# Mutations in a minibinder against a Vibrio Knr4/Smi1-like protein

The target was a Knr4/Smi1-like domain-containing protein from Vibrio, possibly a single domain of it.

Target sequence: MNIKLERTGRTIALDDLFDLEGIIGFDLPEQFKNFYLKNNGGVPNPNHFPAHKEFDPICISSFLCVKYPCGTENNIEDTYQKGVRKNYLPSDLLPFAVDWGGNYICINKINEIFFYSVDRWCEDLDNHESINRNKRFICQSFEDFINSLVDEDEAYD

Starting 88-residue minibinder: SRKKREREKRFIEAVAKYMRRLMDDIEEDSEDDIDYMFAKLKELREVFFEFVLIYKGQGNDEVDEILEELEEEIEERYYRVKELLRRR

The predicted pose of the binder on its target:
């Protein structure tokens, strides 16, 4: 089922996505780029990634916008760059969506999708241990992530 | 039910944590552009009151307390920045 995005940002071009790839240092999958060309961020409907085992559903606040910020968040580029610069986001994860707890949904260079808890750094752990503690695999592709979104009622079933 | 009330509490705790982070980030990232800072805080305040409409006064005292505390924090920052705009 296709999701609908509301409050989408200003339309972008393919060159804007190439600029993003230049910033993050890896290529994004065609499905991700086509999604953003059609919908530059916004609020998804349905908006829940369903519960799995001991994990509650993820209630998505928004998809971050490329280039032109929209809503209360910064654009995707500034979100990534601030996280890497301040050492709380690994450089191999691109946050593209935020939940209502302020945690990130991220994509890596091989199209795997992760939930990343943005609890500020534990200064007593090295970077590798802090990143592993905060990172959770959720699905194998951006397309699978999009196709898994459900309404709240279905998310807890 | 108790299970639903506990889920609502956890959700609103997460929302409050996130909105506190957003307020801090807005003030830090917009320090040199007070018009932009105020516009972002105003938008955040509007989003917050949508949560109040849905969740406050629905029989969950713990949620009400969280929302009341967050309201005080948001209003304080909002009016502080509004006063800075006035003094320019």
């Amino acid at each position: 089922m296709n999701i609908k995005l509301e409050r989408t940002g200003r339309t972008i071009a393919l060159d804007d996505l190439f600029d993003l790839e230049g910033i993050i240092g890896f290529d994004l999958p065609e499905q991700f780029k086509n999604f953003y060309l059609k919908n530059n961020g916004g609020v998804p409907n349905p908006n829940h990634f369903p519960a799995h085992k001991e994990f509650d559903p993820i209630c998505i606040s928004s998809f971050l916008c490329v280039k032109y910020p929209c809503g209360t968040e910064n654009n995707i580029e500034d979100t990534y760059q601030k996280g890497v610069r301040k050492n709380y986001l690994p450089s191999d994860l691109l946050p593209f969506a935020v939940d209502w707890g302020g945690n990130y949904i991220c994509i890596n260079k091989i199209n795997e999708i992760f939930f990343y808890s943005v609890d500020r750094w534990c200064e007593d752990l090295d970077n590798h241990e802090s990143i592993n503690r905060n990172k959770r695999f959720i699905c194998q592709s951006f397309e699978d992530f999009i196709n898994s979104l459900v309404d709240e009622d279905e998310a807890y079933d | 039910s108790r299970k639903k009330r506990e889920r609502e509490k956890r959700f609103i705790e997460a929302v409050a944590k996130y909105m506190r982070r957003l307020m801090d980030d807005i003030e830090e990232d917009s320090e040199d552009d007070i018009d932009y800072m105020f516009a972002k805080l105003k938008e955040l305040r509007e989003v917050f009151f949508e949560f109040v409409l849905i969740y406050k006064g629905q029989g969950n005292d713990e949620v009400d307390e969280i929302l009341e505390e967050l309201e005080e924090e948001i209003e304080e920052r909002y009016y502080r920045v509004k006063e800075l705009l006035r003094r320019r």

The target site consisted mostly of loops, including G71 to N74 and the stretch around W100, together with the helical residues K82 and K86. The binder's first two helices faced it. All structures were computed, not measured, as were the effects, which came from comparing modelled interfaces. Each mutant was compared with the baseline, the best design up to that point. Mutated positions always refer to the binder.

## 1. Positions 10 and 47

The first mutant changed R to K at position 10, which grazed target D56, and V to I at position 47, which lay against target W100. Predicted affinity increased, and this became the baseline. Binder K10 formed a salt bridge with D56, while I47 met W100 with one more carbon. Either could account for the gain.

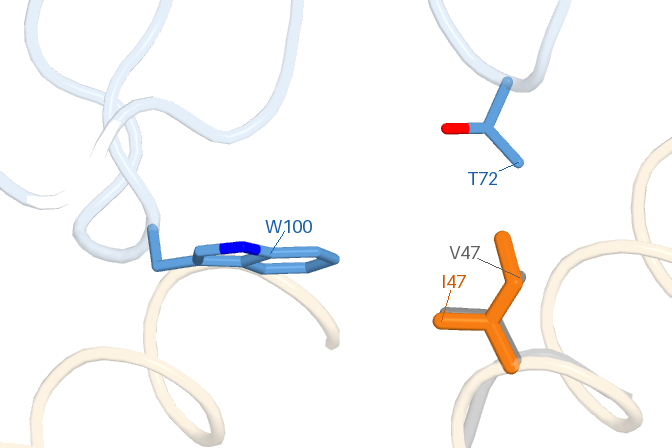
V to I at position 47 near target T72 and W100, with the old side chain gray, the new one orange and target residues blue. The close-ups each come from a single predicted structure, whose polar contacts are dashed; some don't hold up in repeat predictions, and the text doesn't count them.

## 2. Positions 26, 36 and 47

This mutant combined I to V at position 26, Y to F at 36 and I to V at 47. The old residues brushed target T72, brushed P69 and rested on W100, respectively. It was expected to be a weaker binder. Both faint contacts disappeared, while binder V47 still reached W100. Smaller side chains may have loosened the fit.

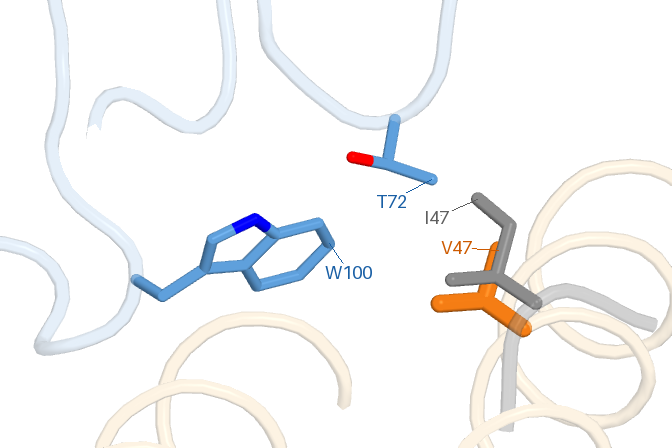
I to V at position 47, with target T72 and W100.

## 3. Positions 21 and 22

The mutations were R to Y at position 21 and L to F at 22. Binder R21 had paired with target E73 and hydrogen-bonded to the G102 backbone, while L22 lay against T72 and E73. Predicted affinity decreased sharply, and no reliable binding arrangement emerged. Lost charge pairing or crowding by two rings could be responsible.

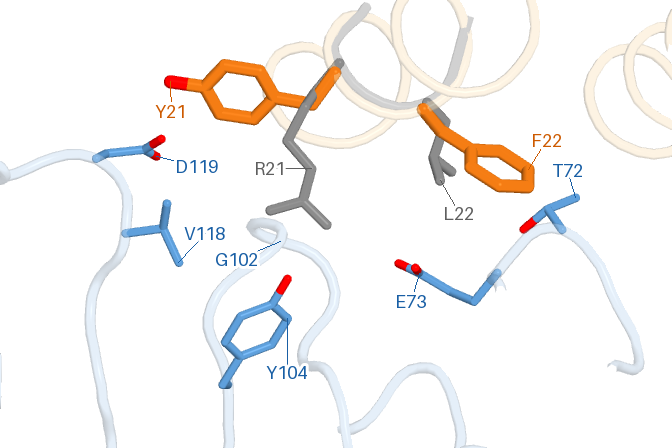
R to Y at 21 and L to F at 22, overlaid on the baseline pose near target T72, E73 and G102.

## 4. Positions 10, 13, 51 and 67

K to R at position 10 altered the partner of target D56, and F to T at 51 altered a contact with W100. They came with E to K at 13 and L to I at 67, neither in regular contact. The set was expected to hurt. Both contacts persisted, although threonine probably covered the tryptophan less well than phenylalanine.

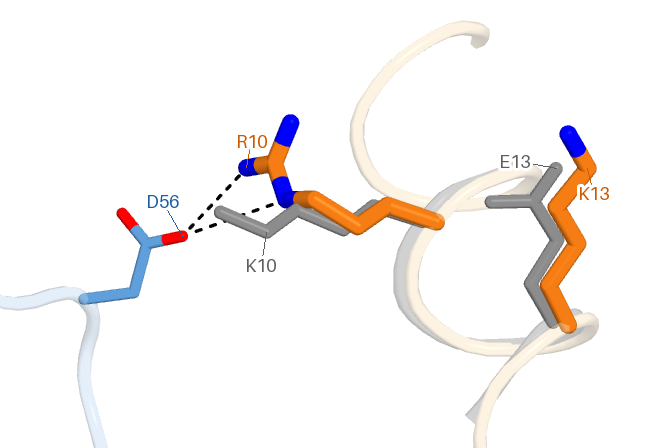
K to R at 10 and E to K at 13, with target D56.

## 5. Positions 7, 14, 21 and 44

This mutant carried R to V at position 7, A to H at 14, R to L at 21 and L to T at 44. The old residues touched target Y156, W100 and G101 (lightly), E73 and G102, and T72, respectively. A much weaker binder was expected, and its placement was uncertain. Leucine cannot make arginine's polar bonds, but any of the four could have contributed.

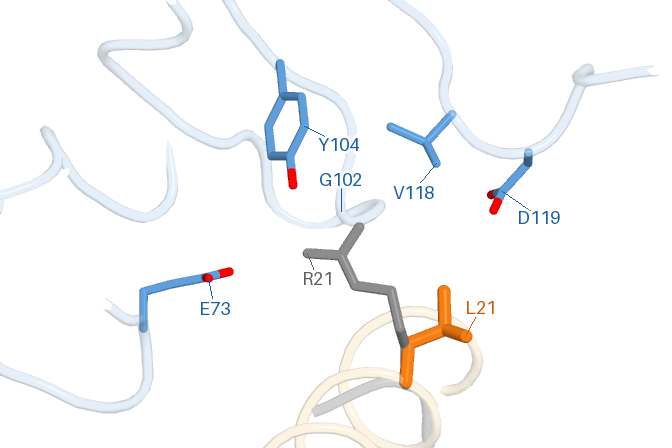
R to L at 21, overlaid on the baseline pose near target E73 and G102.

## 6. Positions 14, 21 and 22

A to I at position 14, R to I at 21 and L to V at 22 replaced residues facing target W100, G102 and the T72–E73 pair. Predicted affinity decreased steeply, with no dependable model of the complex. These branched side chains favor helices less and offer no hydrogen bonds, which may both have mattered.

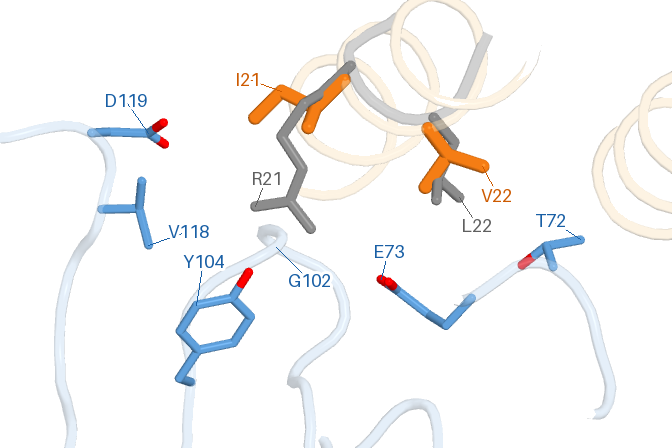
R to I at 21 and L to V at 22, overlaid on the baseline pose near target T72, E73 and G102.

## 7. Positions 14, 21, 22 and 44

A to G at position 14 and R to H at 21 changed residues beside target G101 and G102. L to W at 22 and L to R at 44 changed two leucines on T72. Together they were expected to hurt greatly. Binder W22 touched T72 and W100 and hydrogen-bonded to E73, and R44 bonded to the T72 backbone. However, H21 lost contact, and links to target N74, K82 and K86 vanished, suggesting that the helix had shifted.

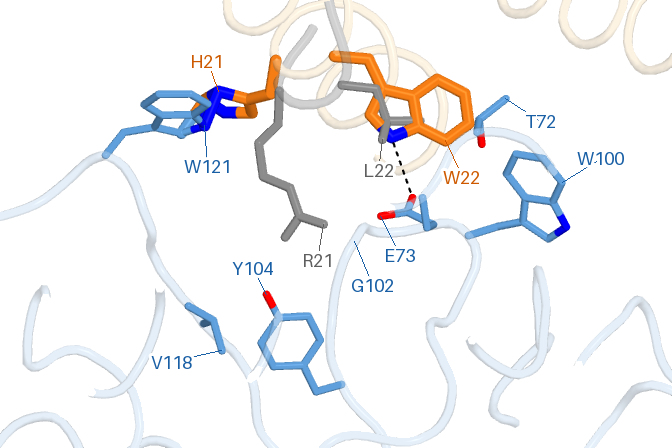
L to W at 22 and R to H at 21, near target T72, E73, W100 and G102.

## 8. Positions 18, 25, 28 and 51

Y to F at position 18 changed a residue that hydrogen-bonded to target E73 and lay across V98 and W100 to G102. It came with D to S at 25 and E to D at 28, which faced the target lysines, and F to L at 51, on W100. A large decrease in predicted affinity followed. Binder F18 and L51 kept their packing, but the hydrogen bond was lost, as were the salt bridges from positions 25, 28 and 29. A new bridge from binder E50 to target R7 apparently could not compensate.

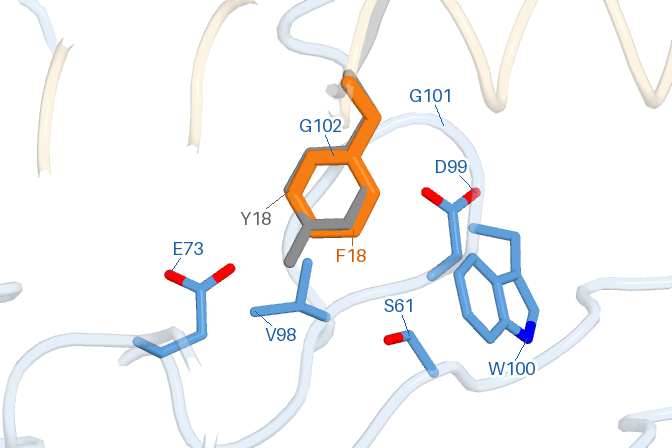
Y to F at 18, with target E73, V98, W100 and G102.

## 9. Positions 7, 15, 40 and 44

The mutations were R to V at position 7, V to F at 15, K to Y at 40 and L to N at 44. The old residues met target Y156, W100, the G71 and E73 backbone, and T72, respectively. The mutant was expected to be a far weaker binder and could not be placed reliably. Crowding at W100 or poorer contact with the T72 loop were possible causes.

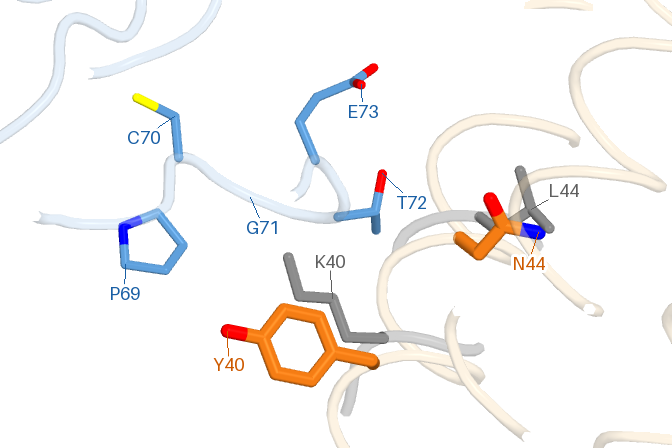
K to Y at 40 and L to N at 44, near target G71, T72 and E73.

## 10. Positions 12, 30 and 36

This mutant had I to L at position 12, S to N at 30 and Y to L at 36. Only the tyrosine touched the target, faintly, at P69. The combination was expected to help and became the baseline. No new residue held a contact, and binder K40 lost its bond to target G71, so contacts did not explain the gain.

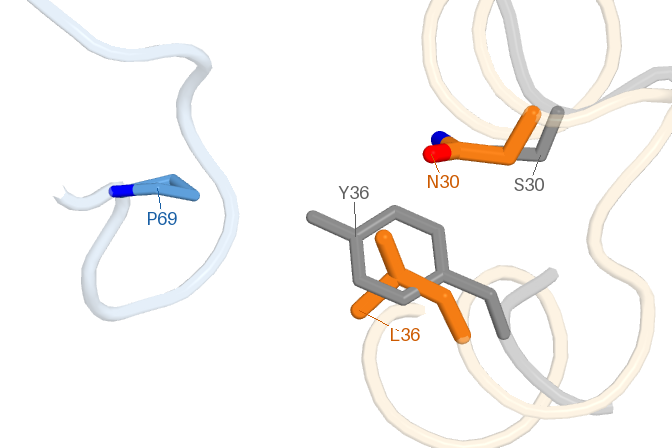
Y to L at 36 and S to N at 30, with target P69.

## 11. Positions 31 and 88

E to A at position 31 and R to Q at 88 changed loop residues with no lasting target contact. Predicted affinity was essentially unchanged, and the baseline stayed. The replacements also remained clear of the target, which probably explained the tolerance.

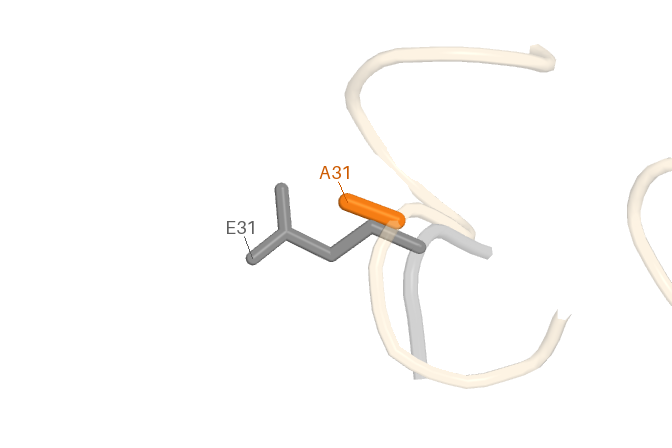
E to A at 31, with no target residue close enough to draw.

## 12. Positions 7, 10, 14 and 43

R to Y at position 7, K to N at 10, A to Y at 14 and E to V at 43 replaced residues touching target Y156, D56, W100 (lightly) and the G71–T72 pair, respectively. These were expected to hurt severely, and the binding geometry became uncertain. Asparagine could not keep the D56 salt bridge, and tyrosine may have overfilled alanine's space.

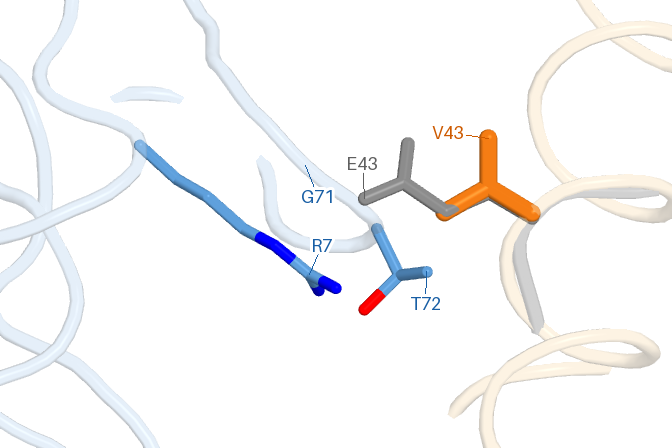
E to V at 43, overlaid on the baseline pose near target R7, G71 and T72.

## 13. Positions 40 and 51

K to R at position 40 changed a residue bonded to the target E73 backbone, and F to Y at 51 changed one on W100. A weaker binder was expected. Binder R40 added a backbone bond to target T72, while Y51 hydrogen-bonded to target E6 and reached R7 and V43. Binder E28, D29 and E43 lost contacts with K86, N74 and T72, however, so the additions may have pulled the interface out of alignment.

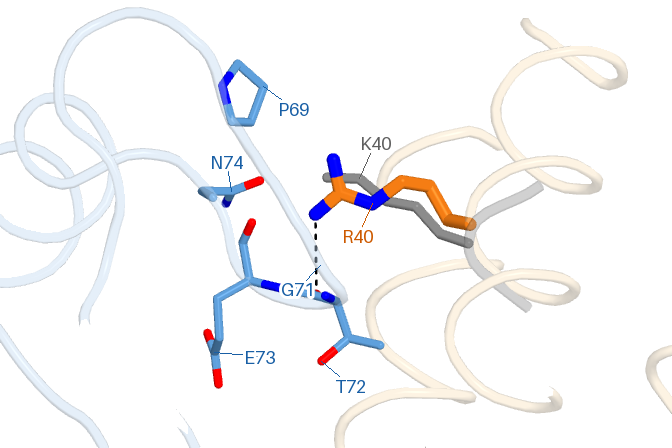
K to R at 40, with target T72, E73 and N74.

## 14. Positions 19, 46 and 54

M to F at position 19, which touched target W100, was combined with E to R at 46 and I to K at 54, both without stable contacts. Predicted affinity decreased. Binder F19 stayed on W100, but F51 left it, and R46 lay near the like-charged target R7. Either effect might have contributed.

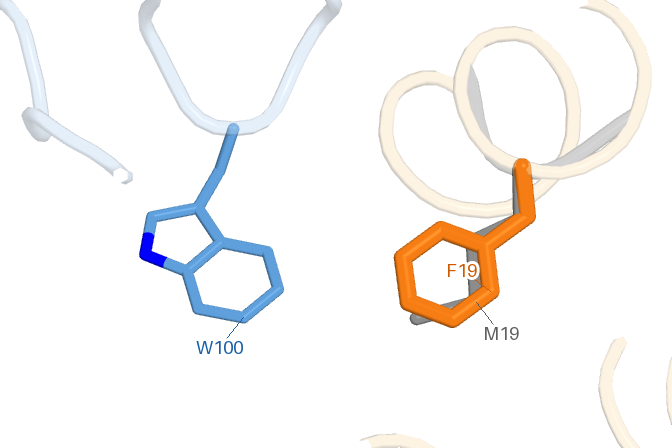
M to F at 19, with target W100.

## 15. Positions 7, 43 and 47

This mutant changed R to P at position 7, E to K at 43 and I to A at 47, which had rested on target Y156, the G71–T72 pair and W100, respectively. It was expected to be a much weaker binder. Binder P7 lost contact, K43 kept only G71, and A47 scarcely reached W100. Packing thinned in three places, and proline may also have distorted the helix.

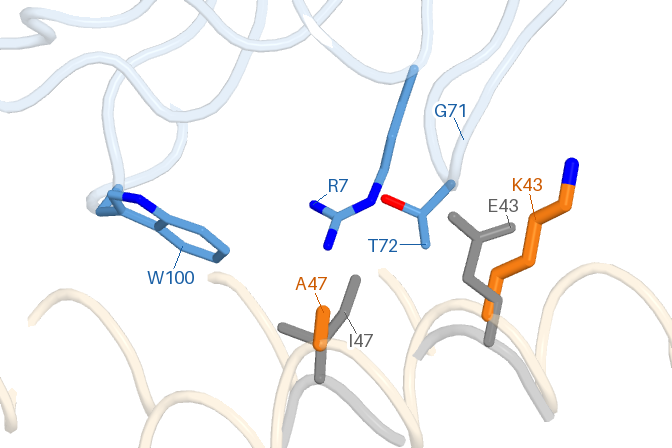
E to K at 43 and I to A at 47, near target R7, G71, T72 and W100.

## 16. Positions 22 and 29

L to N at position 22 replaced a contact with target T72 and E73, and D to N at 29 replaced a partner of N74 and K82. Predicted affinity decreased greatly. The asparagines hydrogen-bonded to T72 and K82, and binder E28 lost its bridge to K86. Neutral hydrogen bonds seemed poor substitutes for nonpolar packing and charge pairing here.

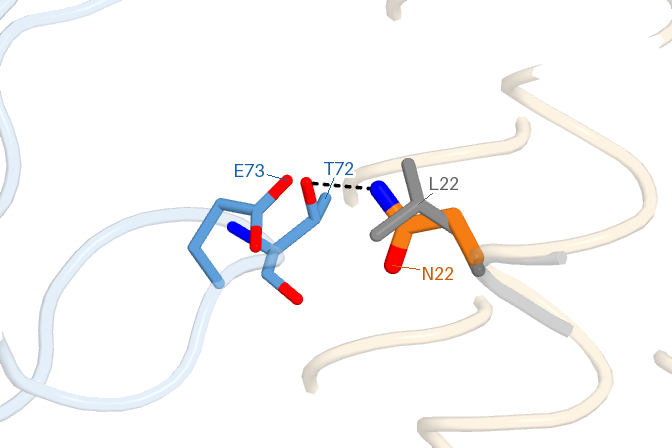
L to N at 22, with target T72 and E73.

## 17. Positions 16, 19, 46 and 73

The mutations were A to S at position 16, M to F at 19, E to R at 46 and E to P at 73 in the binder's third helix. Only the methionine had a regular contact, with target W100. Predicted affinity increased, and all four were kept. Binder F19 lay on W100, R46 again neared target R7, and D29 and K40 gained packing on K82 and T72. Mutant 14 shared F19 and R46, so the difference presumably came from keeping I54 or from indirect effects of S16 or P73.

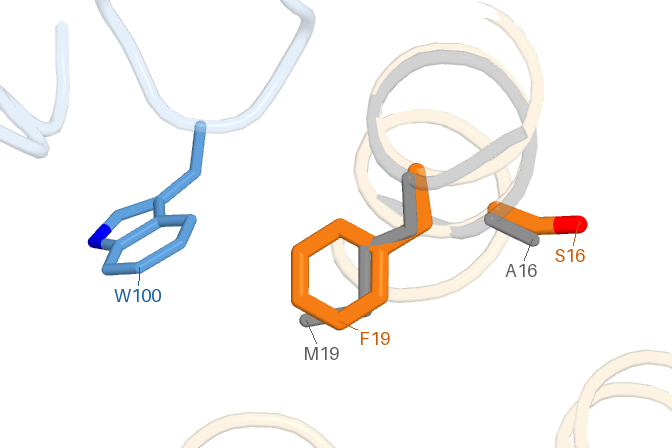
M to F at 19 and A to S at 16, with target W100.

## Final design and preferences of the target

Mutant 17, which also carried the mutations of mutants 1 and 10, was the best overall. It had a confidently modelled interface and was expected to be a far stronger binder than the start.

Final sequence: SRKKREREKKFLEAVSKYFRRLMDDIEEDNEDDIDLMFAKLKELRRIFFEFVLIYKGQGNDEVDEILEELEEPIEERYYRVKELLRRR

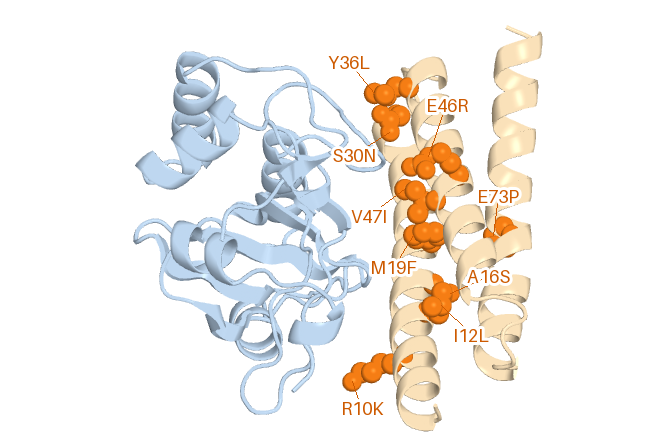
The final complex, with the target pale blue, the binder pale orange and side chains differing from the start as orange spheres.

The predictions favored surrounding target W100 with nonpolar or aromatic side chains at binder positions 11, 15, 18, 19, 47 and 51, and covering T72 with leucines at 22 and 44. Polar contacts framed this core: binder Y18 to target E73, R21 to the G102 backbone, K10 to D56, and K40 to E73 and N74. Binder D25, E28 and D29 complemented the target lysines K82 and K86, while binder E43 paired with target R7 and binder R7 rested on Y156.

Because mutations always came in groups, these preferences remained inferences. Every mutant altering binder R7, A14, R21, L22, E43 or L44 was predicted to be far weaker, and every replacement of F51 accompanied a predicted loss. The predictions favored keeping those residues and avoiding smaller side chains around W100, neutralized acids opposite the lysines, and new contacts gained at the expense of existing ones.